# Shaping a minibinder against a bacteriocin immunity protein

We start with a helical minibinder of 94 residues, set against a bacteriocin immunity protein from Companilactobacillus.

Target: MNKLETENNIKKSQELIKALEDLLIKRDDYKTNSGLQDITDVLEQVNKTVAKNKYPERLISKLVSYIYSMGPANKIFFPKDQESLINDLGVIGQKAGNAGLYYASFDTKADFFKGL

Starting binder: SKREKERRVREAAEKLMKRGIDENQAIYGAHQLYALKEAAYEGGGFAEFVAKLKEEEKDDPKMLEIIEVVERDLKKAKTKEEADKAFLKALEEI

Folding the sequences together gives this model.
């Protein structure tokens, strides 16, 4: 993957992360659902670090795996506008290749930060 | 265990992809089905969880059919062991 493609992936990821964070914060259950708050904490950290990461698409793959594991485990249902943003991030993460991270399970945000 | 959850999610996602569901949607759907298995024995909320899944997937007949198969097998389960067995049975049926 060339440097221009990687730079475009970084910029798109940051746009998608910000859009998703904005939608999650506006949810009526945001202030009472620690799972949602953990997801936005992870989104914020990835947004700050993805441009400096050696393998940005791999980090986005990990982010999507985190959301897909934590959301259903905490009975969080993502409406189509939120799901579409997560899916678009997933497309970027797929460019990292067939790493096993898509199937990864996370119990806490600390599990996510261990590999950061 | 975390390893067992990851294995079951992978198996479910592979079944969904064989039915033509996109990889990202299949992985998300697999996590949703696994969470539904957990709800079957954790006391309350199973019927509500199924209803929300069906509403979100109302325009996706492939996913609705899969949800109905998994619901049918899981709704009989009362223990973790029964739910685990029902989940594996449902994966063989989809």
């Amino acid at each position: 993957m060339n440097k221009l493609e990687t730079e475009n992936n970084i910029k798109k990821s940051q746009e998608l992360i910000k859009a998703l964070e904005d939608l999650l914060i506006k949810r009526d259950d945001y202030k009472t659902n620690s799972g949602l708050q953990d997801i936005t904490d992870v989104l914020e950290q990835v947004n700050k670090t993805v441009a400096k990461n050696k393998y940005p698409e791999r980090l986005i793959s990990k982010l999507v795996s985190y959301i897909y594991s934590m959301g259903p485990a905490n009975k969080i249902f993502f409406p189509k506008d939120q799901e579409s943003l997560i899916n678009d991030l997933g497309v970027i993460g797929q460019k990292a290749g067939n790493a096993g991270l898509y199937y990864a399970s996370f119990d806490t945000k600390a599990d996510f930060f261990k590999g950061l | 265990s975390k390893r067992e959850k990851e294995r079951r999610v992978r198996e479910a996602a592979e079944k969904l992809m064989k039915r033509g569901i996109d990889e990202n949607q299949a992985i998300y759907g697999a996590h949703q089905l696994y969470a539904l298995k957990e709800a079957a024995y954790e006391g309350g909320g199973f019927a509500e969880f199924v209803a929300k899944l069906k509403e979100e997937e109302k325009d996706d007949p492939k996913m609705l059919e899969i949800i109905e198969v998994v619901e049918r097998d899981l709704k009989k389960a009362k223990t973790k062991e029964e739910a685990d067995k029902a989940f594996l049975k449902a994966l063989e049926e989809i």

Nothing here is measured in a lab: the structures and the effects of mutations are all computed predictions.

The binder's second helix makes the central contacts, with Tyr28 resting against the target's Tyr68, Pro72, Phe78 and Glu83. Its first helix lies along the target loop from Tyr103 to Ser105, and its third gathers around target Phe77. Throughout, residues numbered below 60 are the binder's, and those above are the target's.

We compare each mutant with the best design so far, the incumbent, which stays until something beats it.

## 1. Lys5Tyr and Phe49Trp

With Lys5Tyr and Phe49Trp, predicted binding is essentially unchanged. Tyr5 leans on target Ser105 as the lysine does, while Trp49 trades Phe77 for Pro72 and Lys75. His31 and Gln32 lose Pro72, and Lys2 loses its packing on Ser105, so the larger rings seem only to redistribute contact.

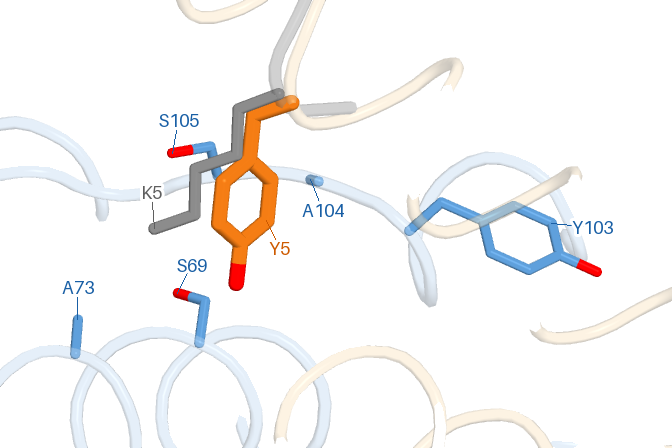
Lys5Tyr beside target Ser105, with the old side chain gray, the new one orange and target residues blue. The close-ups each come from a single predicted structure, whose polar contacts are dashed; the description keeps to bonds found in a majority of the models.

## 2. Asp22Leu and Tyr28Val

Asp22Leu with Tyr28Val makes predicted binding far weaker. The model no longer places the binder with confidence. Asp22 sits in a loop without steady target contact, so suspicion falls on valine, probably too short to span the tyrosine's site, though a loop effect remains possible.

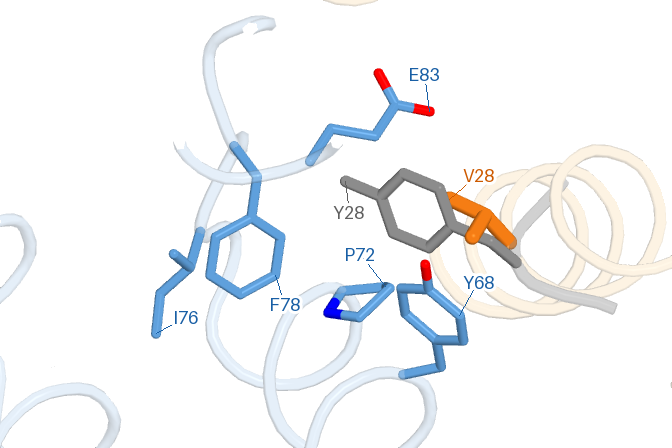
Tyr28Val among target Tyr68, Pro72, Phe78 and Glu83.

## 3. Asn24Ala and Gln25Asp

Predicted binding is reduced by Asn24Ala and Gln25Asp. In helix 2, Ala24 touches target Asn87 but gives up the asparagine's packing on Gly90 and hydrogen bond to Gln94. Asp25 bonds to Asn87, yet replaces a hydrogen bond to Glu83 with a nearby negative charge. Either change could be costly.

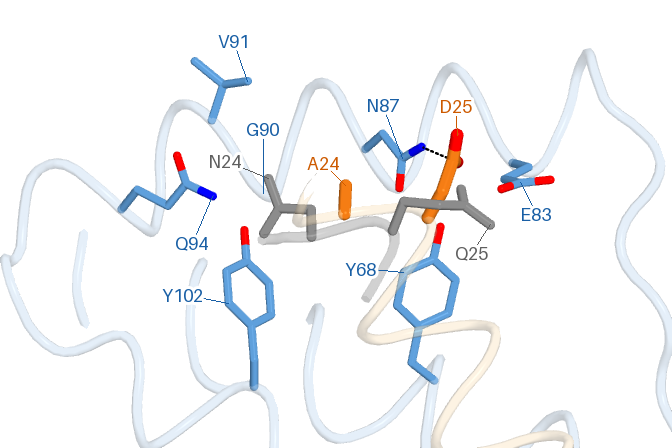
Asn24Ala and Gln25Asp near target Glu83, Asn87, Gly90 and Gln94.

## 4. Glu23Pro, Gln25Glu and Leu53Ser

Combining Glu23Pro, Gln25Glu and Leu53Ser gives weaker predicted binding. Pro23 lacks the glutamate's hydrogen bond to target Gln94, and Ser53 only grazes Phe77, where leucine packs. Position 25 again sets an acid beside Glu83, suggesting repulsion, although we cannot separate the three effects.

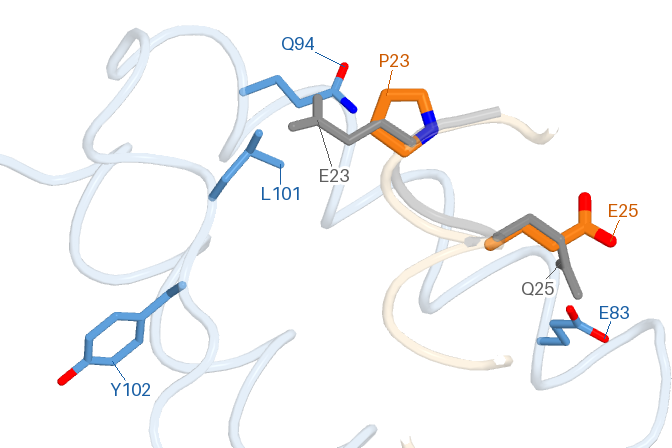
Glu23Pro and Gln25Glu with target Glu83, Gln94 and Leu101.

## 5. Tyr28Phe, Phe49Trp and Lys52Phe

For Tyr28Phe, Phe49Trp and Lys52Phe, predicted binding is reduced. Without the hydroxyl, the ring at 28 loses target Phe78. In helix 3, Trp49 adds Pro72 and Lys75, and Phe52 keeps the lysine's contact with Phe77. Trp49 is tolerated in mutant 1, which points tentatively to positions 28 and 52.

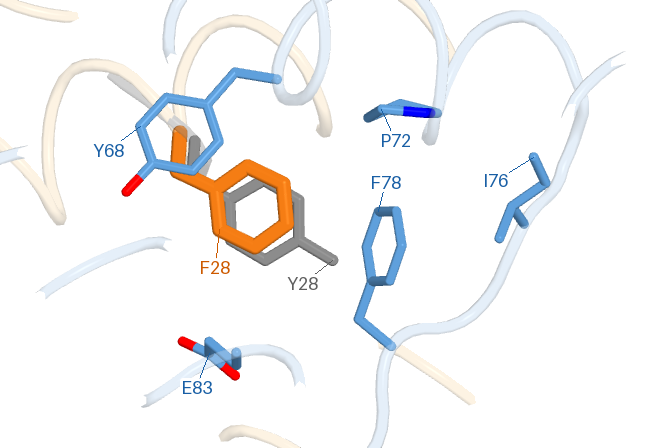
Tyr28Phe among target Tyr68, Pro72, Phe78 and Glu83.

## 6. Asn24Asp and Phe49Leu

Asn24Asp and Phe49Leu sharply reduce predicted binding. No reliable docking emerges, so we can only reason from the old contacts. Aspartate puts a charge against target Gly90 and cannot donate a side-chain hydrogen bond to Gln94, while leucine removes an aromatic partner of Phe77.

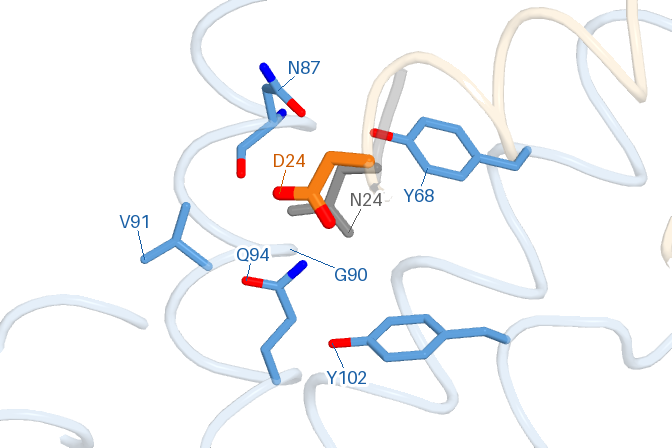
Asn24Asp, laid onto the incumbent's pose, near target Gly90 and Gln94.

## 7. Asn24Asp and Tyr28Phe

Pair Asn24Asp with Tyr28Phe, and predicted binding is much weaker. Once more the binder's placement is uncertain. Mutant 5 keeps a pose with Phe28, whereas both Asp24 mutants lose theirs, so a negative charge near target Gly90 is the likelier culprit.

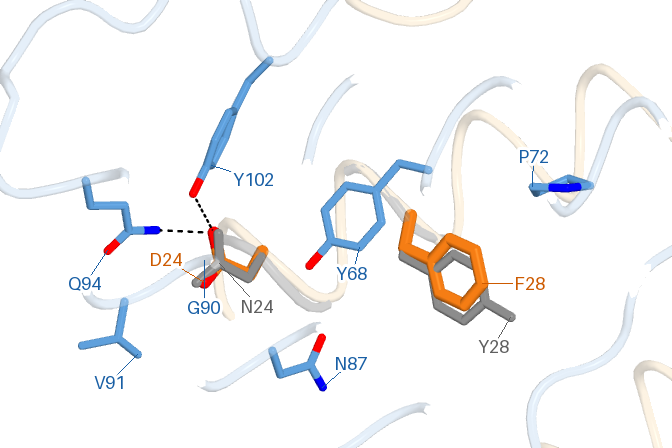
Asn24Asp and Tyr28Phe with target Tyr68, Pro72, Gly90 and Gln94.

## 8. Gly44Glu and Glu56Asn

With Gly44Glu and Glu56Asn, predicted binding is improved. Glu44, in a loop, merely brushes target Lys75. In helix 3, Glu56 packs on Phe77 but sits close to Glu83; the neutral asparagine gives up that packing here and bonds to Lys80 through its own backbone. Relief of repulsion is a plausible explanation, though neither mutation is tested alone. Both enter the new incumbent.

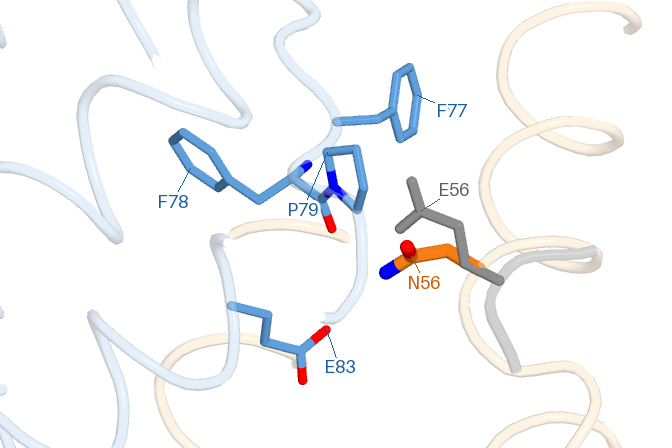
Glu56Asn near target Phe77, Phe78 and Glu83.

## 9. Arg10Lys, Glu23Met and Tyr28Gln

Arg10Lys, Glu23Met and Tyr28Gln together weaken predicted binding. Lys10 retains target Tyr103, and Met23 packs on Gln94, Ala99 and Tyr102, where the glutamate makes little contact. Gln28 hydrogen-bonds to Tyr68 and Glu83 but leaves Pro72 and Phe78, and His31 also loses Pro72. The new polar bonds apparently cannot replace the ring's packing.

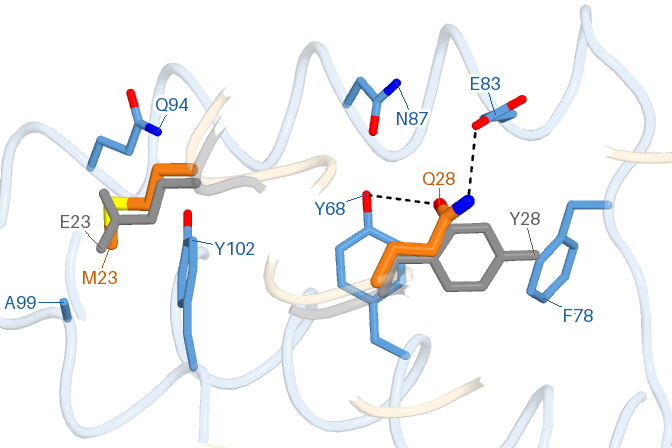
Tyr28Gln and Glu23Met with target Tyr68, Glu83, Gln94 and Tyr102.

## 10. Glu6Lys, Gln32Met and Glu42Trp

Predicted binding stays about level with Glu6Lys, Gln32Met and Glu42Trp. Lys6 moves to target Tyr103, abandoning Ala104 and the hydrogen bond to the Ser105 backbone. Met32 adds Phe77 to its Pro72 contact, while Trp42 forfeits a salt bridge to Lys75. Gains and losses may cancel, and the incumbent stays.

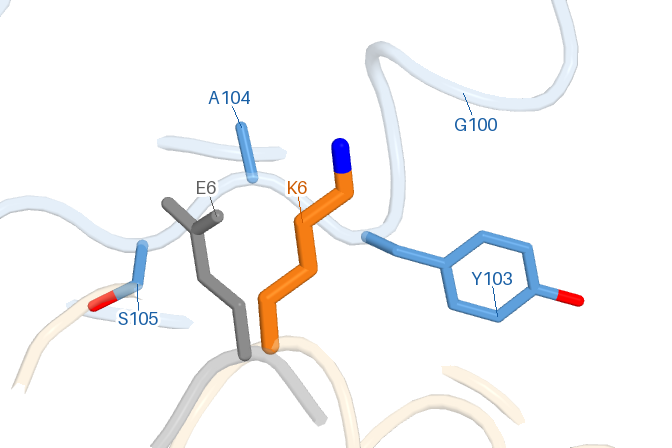
Glu6Lys beside target Tyr103, Ala104 and Ser105.

## 11. Lys5Val and Lys52Leu

Lys5Val plus Lys52Leu yields weaker predicted binding. Val5 packs on target Ser105, which the lysine only skims in this incumbent, and Leu52 keeps Phe77. His31 loses Pro72, but that also happens in mutant 1 without penalty, so the contacts offer no clear explanation.

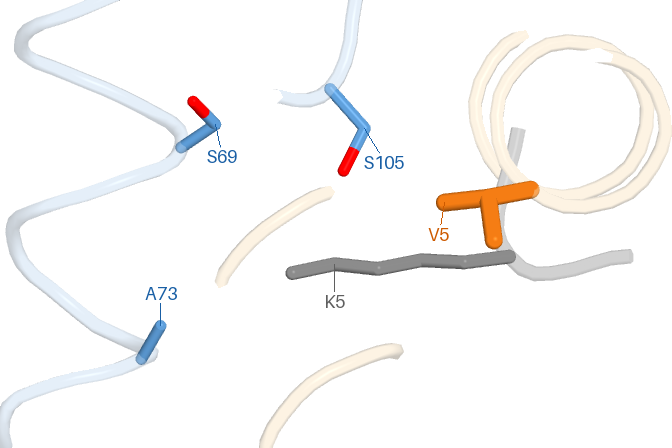
Lys5Val near target Ser69, Ala73 and Ser105.

## 12. Gln25Ser and Ala35His

Gln25Ser and Ala35His make predicted binding stronger. Where the glutamine now hardly reaches target Glu83, the small, neutral serine hydrogen-bonds to both Glu83 and Asn87. Further along helix 2, His35 extends the alanine's contact with Pro72 to Ala73. Asn24 also gains Asn87, and Tyr28 bonds to the Phe78 backbone. The helix seems better seated, and we carry both mutations forward.

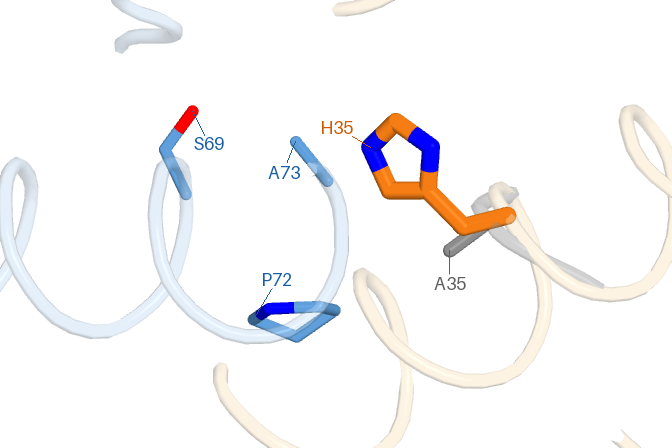
Ala35His beside target Ser69, Pro72 and Ala73.

## 13. Arg10Ile, Lys52Ile and Glu57Asp

Predicted binding is greatly reduced with Arg10Ile, Lys52Ile and Glu57Asp. The isoleucines keep their respective contacts with target Tyr103 and Phe77. The shorter Asp57 escapes Glu83 but loses a salt bridge to Lys80. Isoleucine's branching may also suit these helices poorly; the contacts alone hardly explain so large a drop.

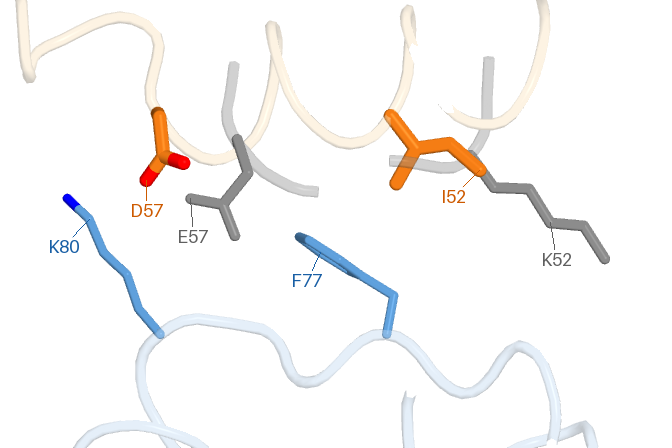
Glu57Asp and Lys52Ile with target Phe77 and Lys80.

## 14. Tyr28Phe and Leu53Phe

Tyr28Phe with Leu53Phe leaves predicted binding far weaker. Phe28 keeps the tyrosine's packing partners but cannot hydrogen-bond to the backbone of target Phe78. Phe53 still meets Phe77, while elsewhere some contacts form and Lys2 loses its salt bridge to Asp111. The missing hydroxyl may matter, as may extra bulk at 53.

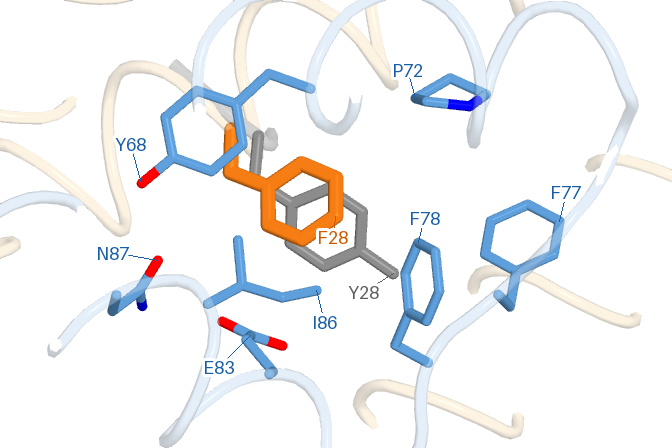
Tyr28Phe with target Tyr68, Pro72, Phe78 and Glu83.

## 15. Lys5Ile and Tyr28Leu

Under Lys5Ile and Tyr28Leu, predicted binding is heavily reduced. Ile5 slips off target Ser105. Leu28 keeps Tyr68 and Glu83 but loses Pro72 and Phe78, backbone bond included, and the polar contacts around Asn87 rearrange. A merely hydrophobic side chain seems insufficient at 28.

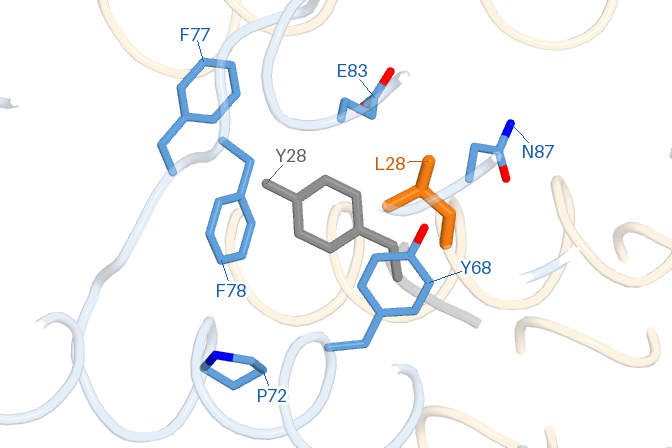
Tyr28Leu among target Tyr68, Pro72, Phe78 and Glu83.

## 16. Asn24Phe and Tyr28Ser

Asn24Phe and Tyr28Ser give much weaker predicted binding. Phe24 reaches beyond target Asn87 and Gly90 to Val91, Gln94 and Tyr102. Ser28, however, retains only Tyr68, and Ser25 loses its bond to Asn87. A new ring one turn away apparently cannot compensate for vacating the central site.

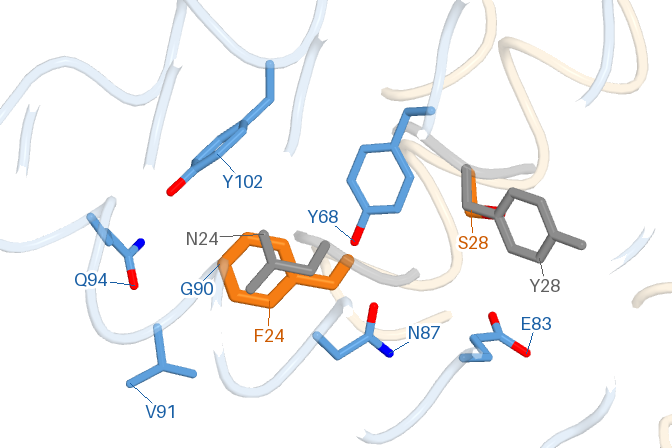
Asn24Phe and Tyr28Ser with target Tyr68, Asn87, Gly90 and Val91.

## 17. Glu23Pro, Lys52Ala and Glu57Lys

Predicted binding is improved by Glu23Pro, Lys52Ala and Glu57Lys. Pro23 gives up the hydrogen bond to target Gln94, though proline often suits the start of a helix. Ala52 still touches Phe77. Lys57 exchanges the salt bridge to Lys80 for one to Glu83, turning a repulsion into an attraction. That reversal is an appealing explanation, but the mutations share the credit, and all three are kept.

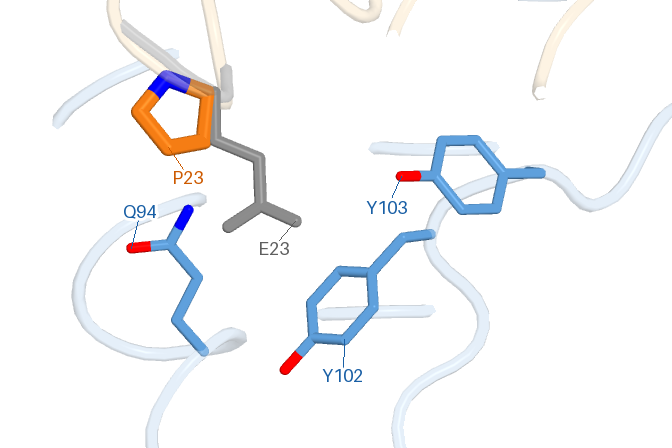
Glu23Pro near target Gln94, Tyr102 and Tyr103.

## What this target wants

Mutant 17 is the best design overall, with far stronger predicted binding than the start. It carries Glu23Pro, Gln25Ser, Ala35His, Gly44Glu, Lys52Ala, Glu56Asn and Glu57Lys.

Final binder: SKREKERRVREAAEKLMKRGIDPNSAIYGAHQLYHLKEAAYEGEGFAEFVAALKENKKDDPKMLEIIEVVERDLKKAKTKEEADKAFLKALEEI

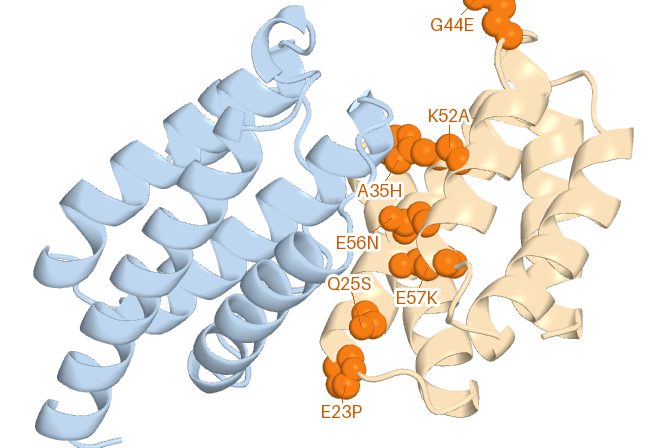
The final complex, with the target pale blue, the binder pale orange and side chains that differ from the start as orange spheres.

Because mutations come in groups, these lessons are inferences. Above all, the predictions favor tyrosine at binder position 28, its ring against target Tyr68, Pro72 and Phe78 and its hydroxyl bonded to the Phe78 backbone. Every mutant replacing it fares worse. Around it, they favor neutral polar residues, Asn24 and Ser25, facing Asn87 and Gln94, with His31, Gln32 and His35 covering Pro72.

On the flanks, the favored design keeps Glu6 bonded to the Ser105 backbone, Arg10 and Ile27 on Tyr103, and Lys2 paired with Asp111. Target Phe77 is met by an aromatic at 49, leucine at 53 and a small residue at 52; large hydrophobics at 52 appear only in mutants with weaker predicted binding.

Finally, the predictions favor respecting the charge of target Glu83: keep acids away from binder positions 24, 25 and 56, and offer a lysine at 57.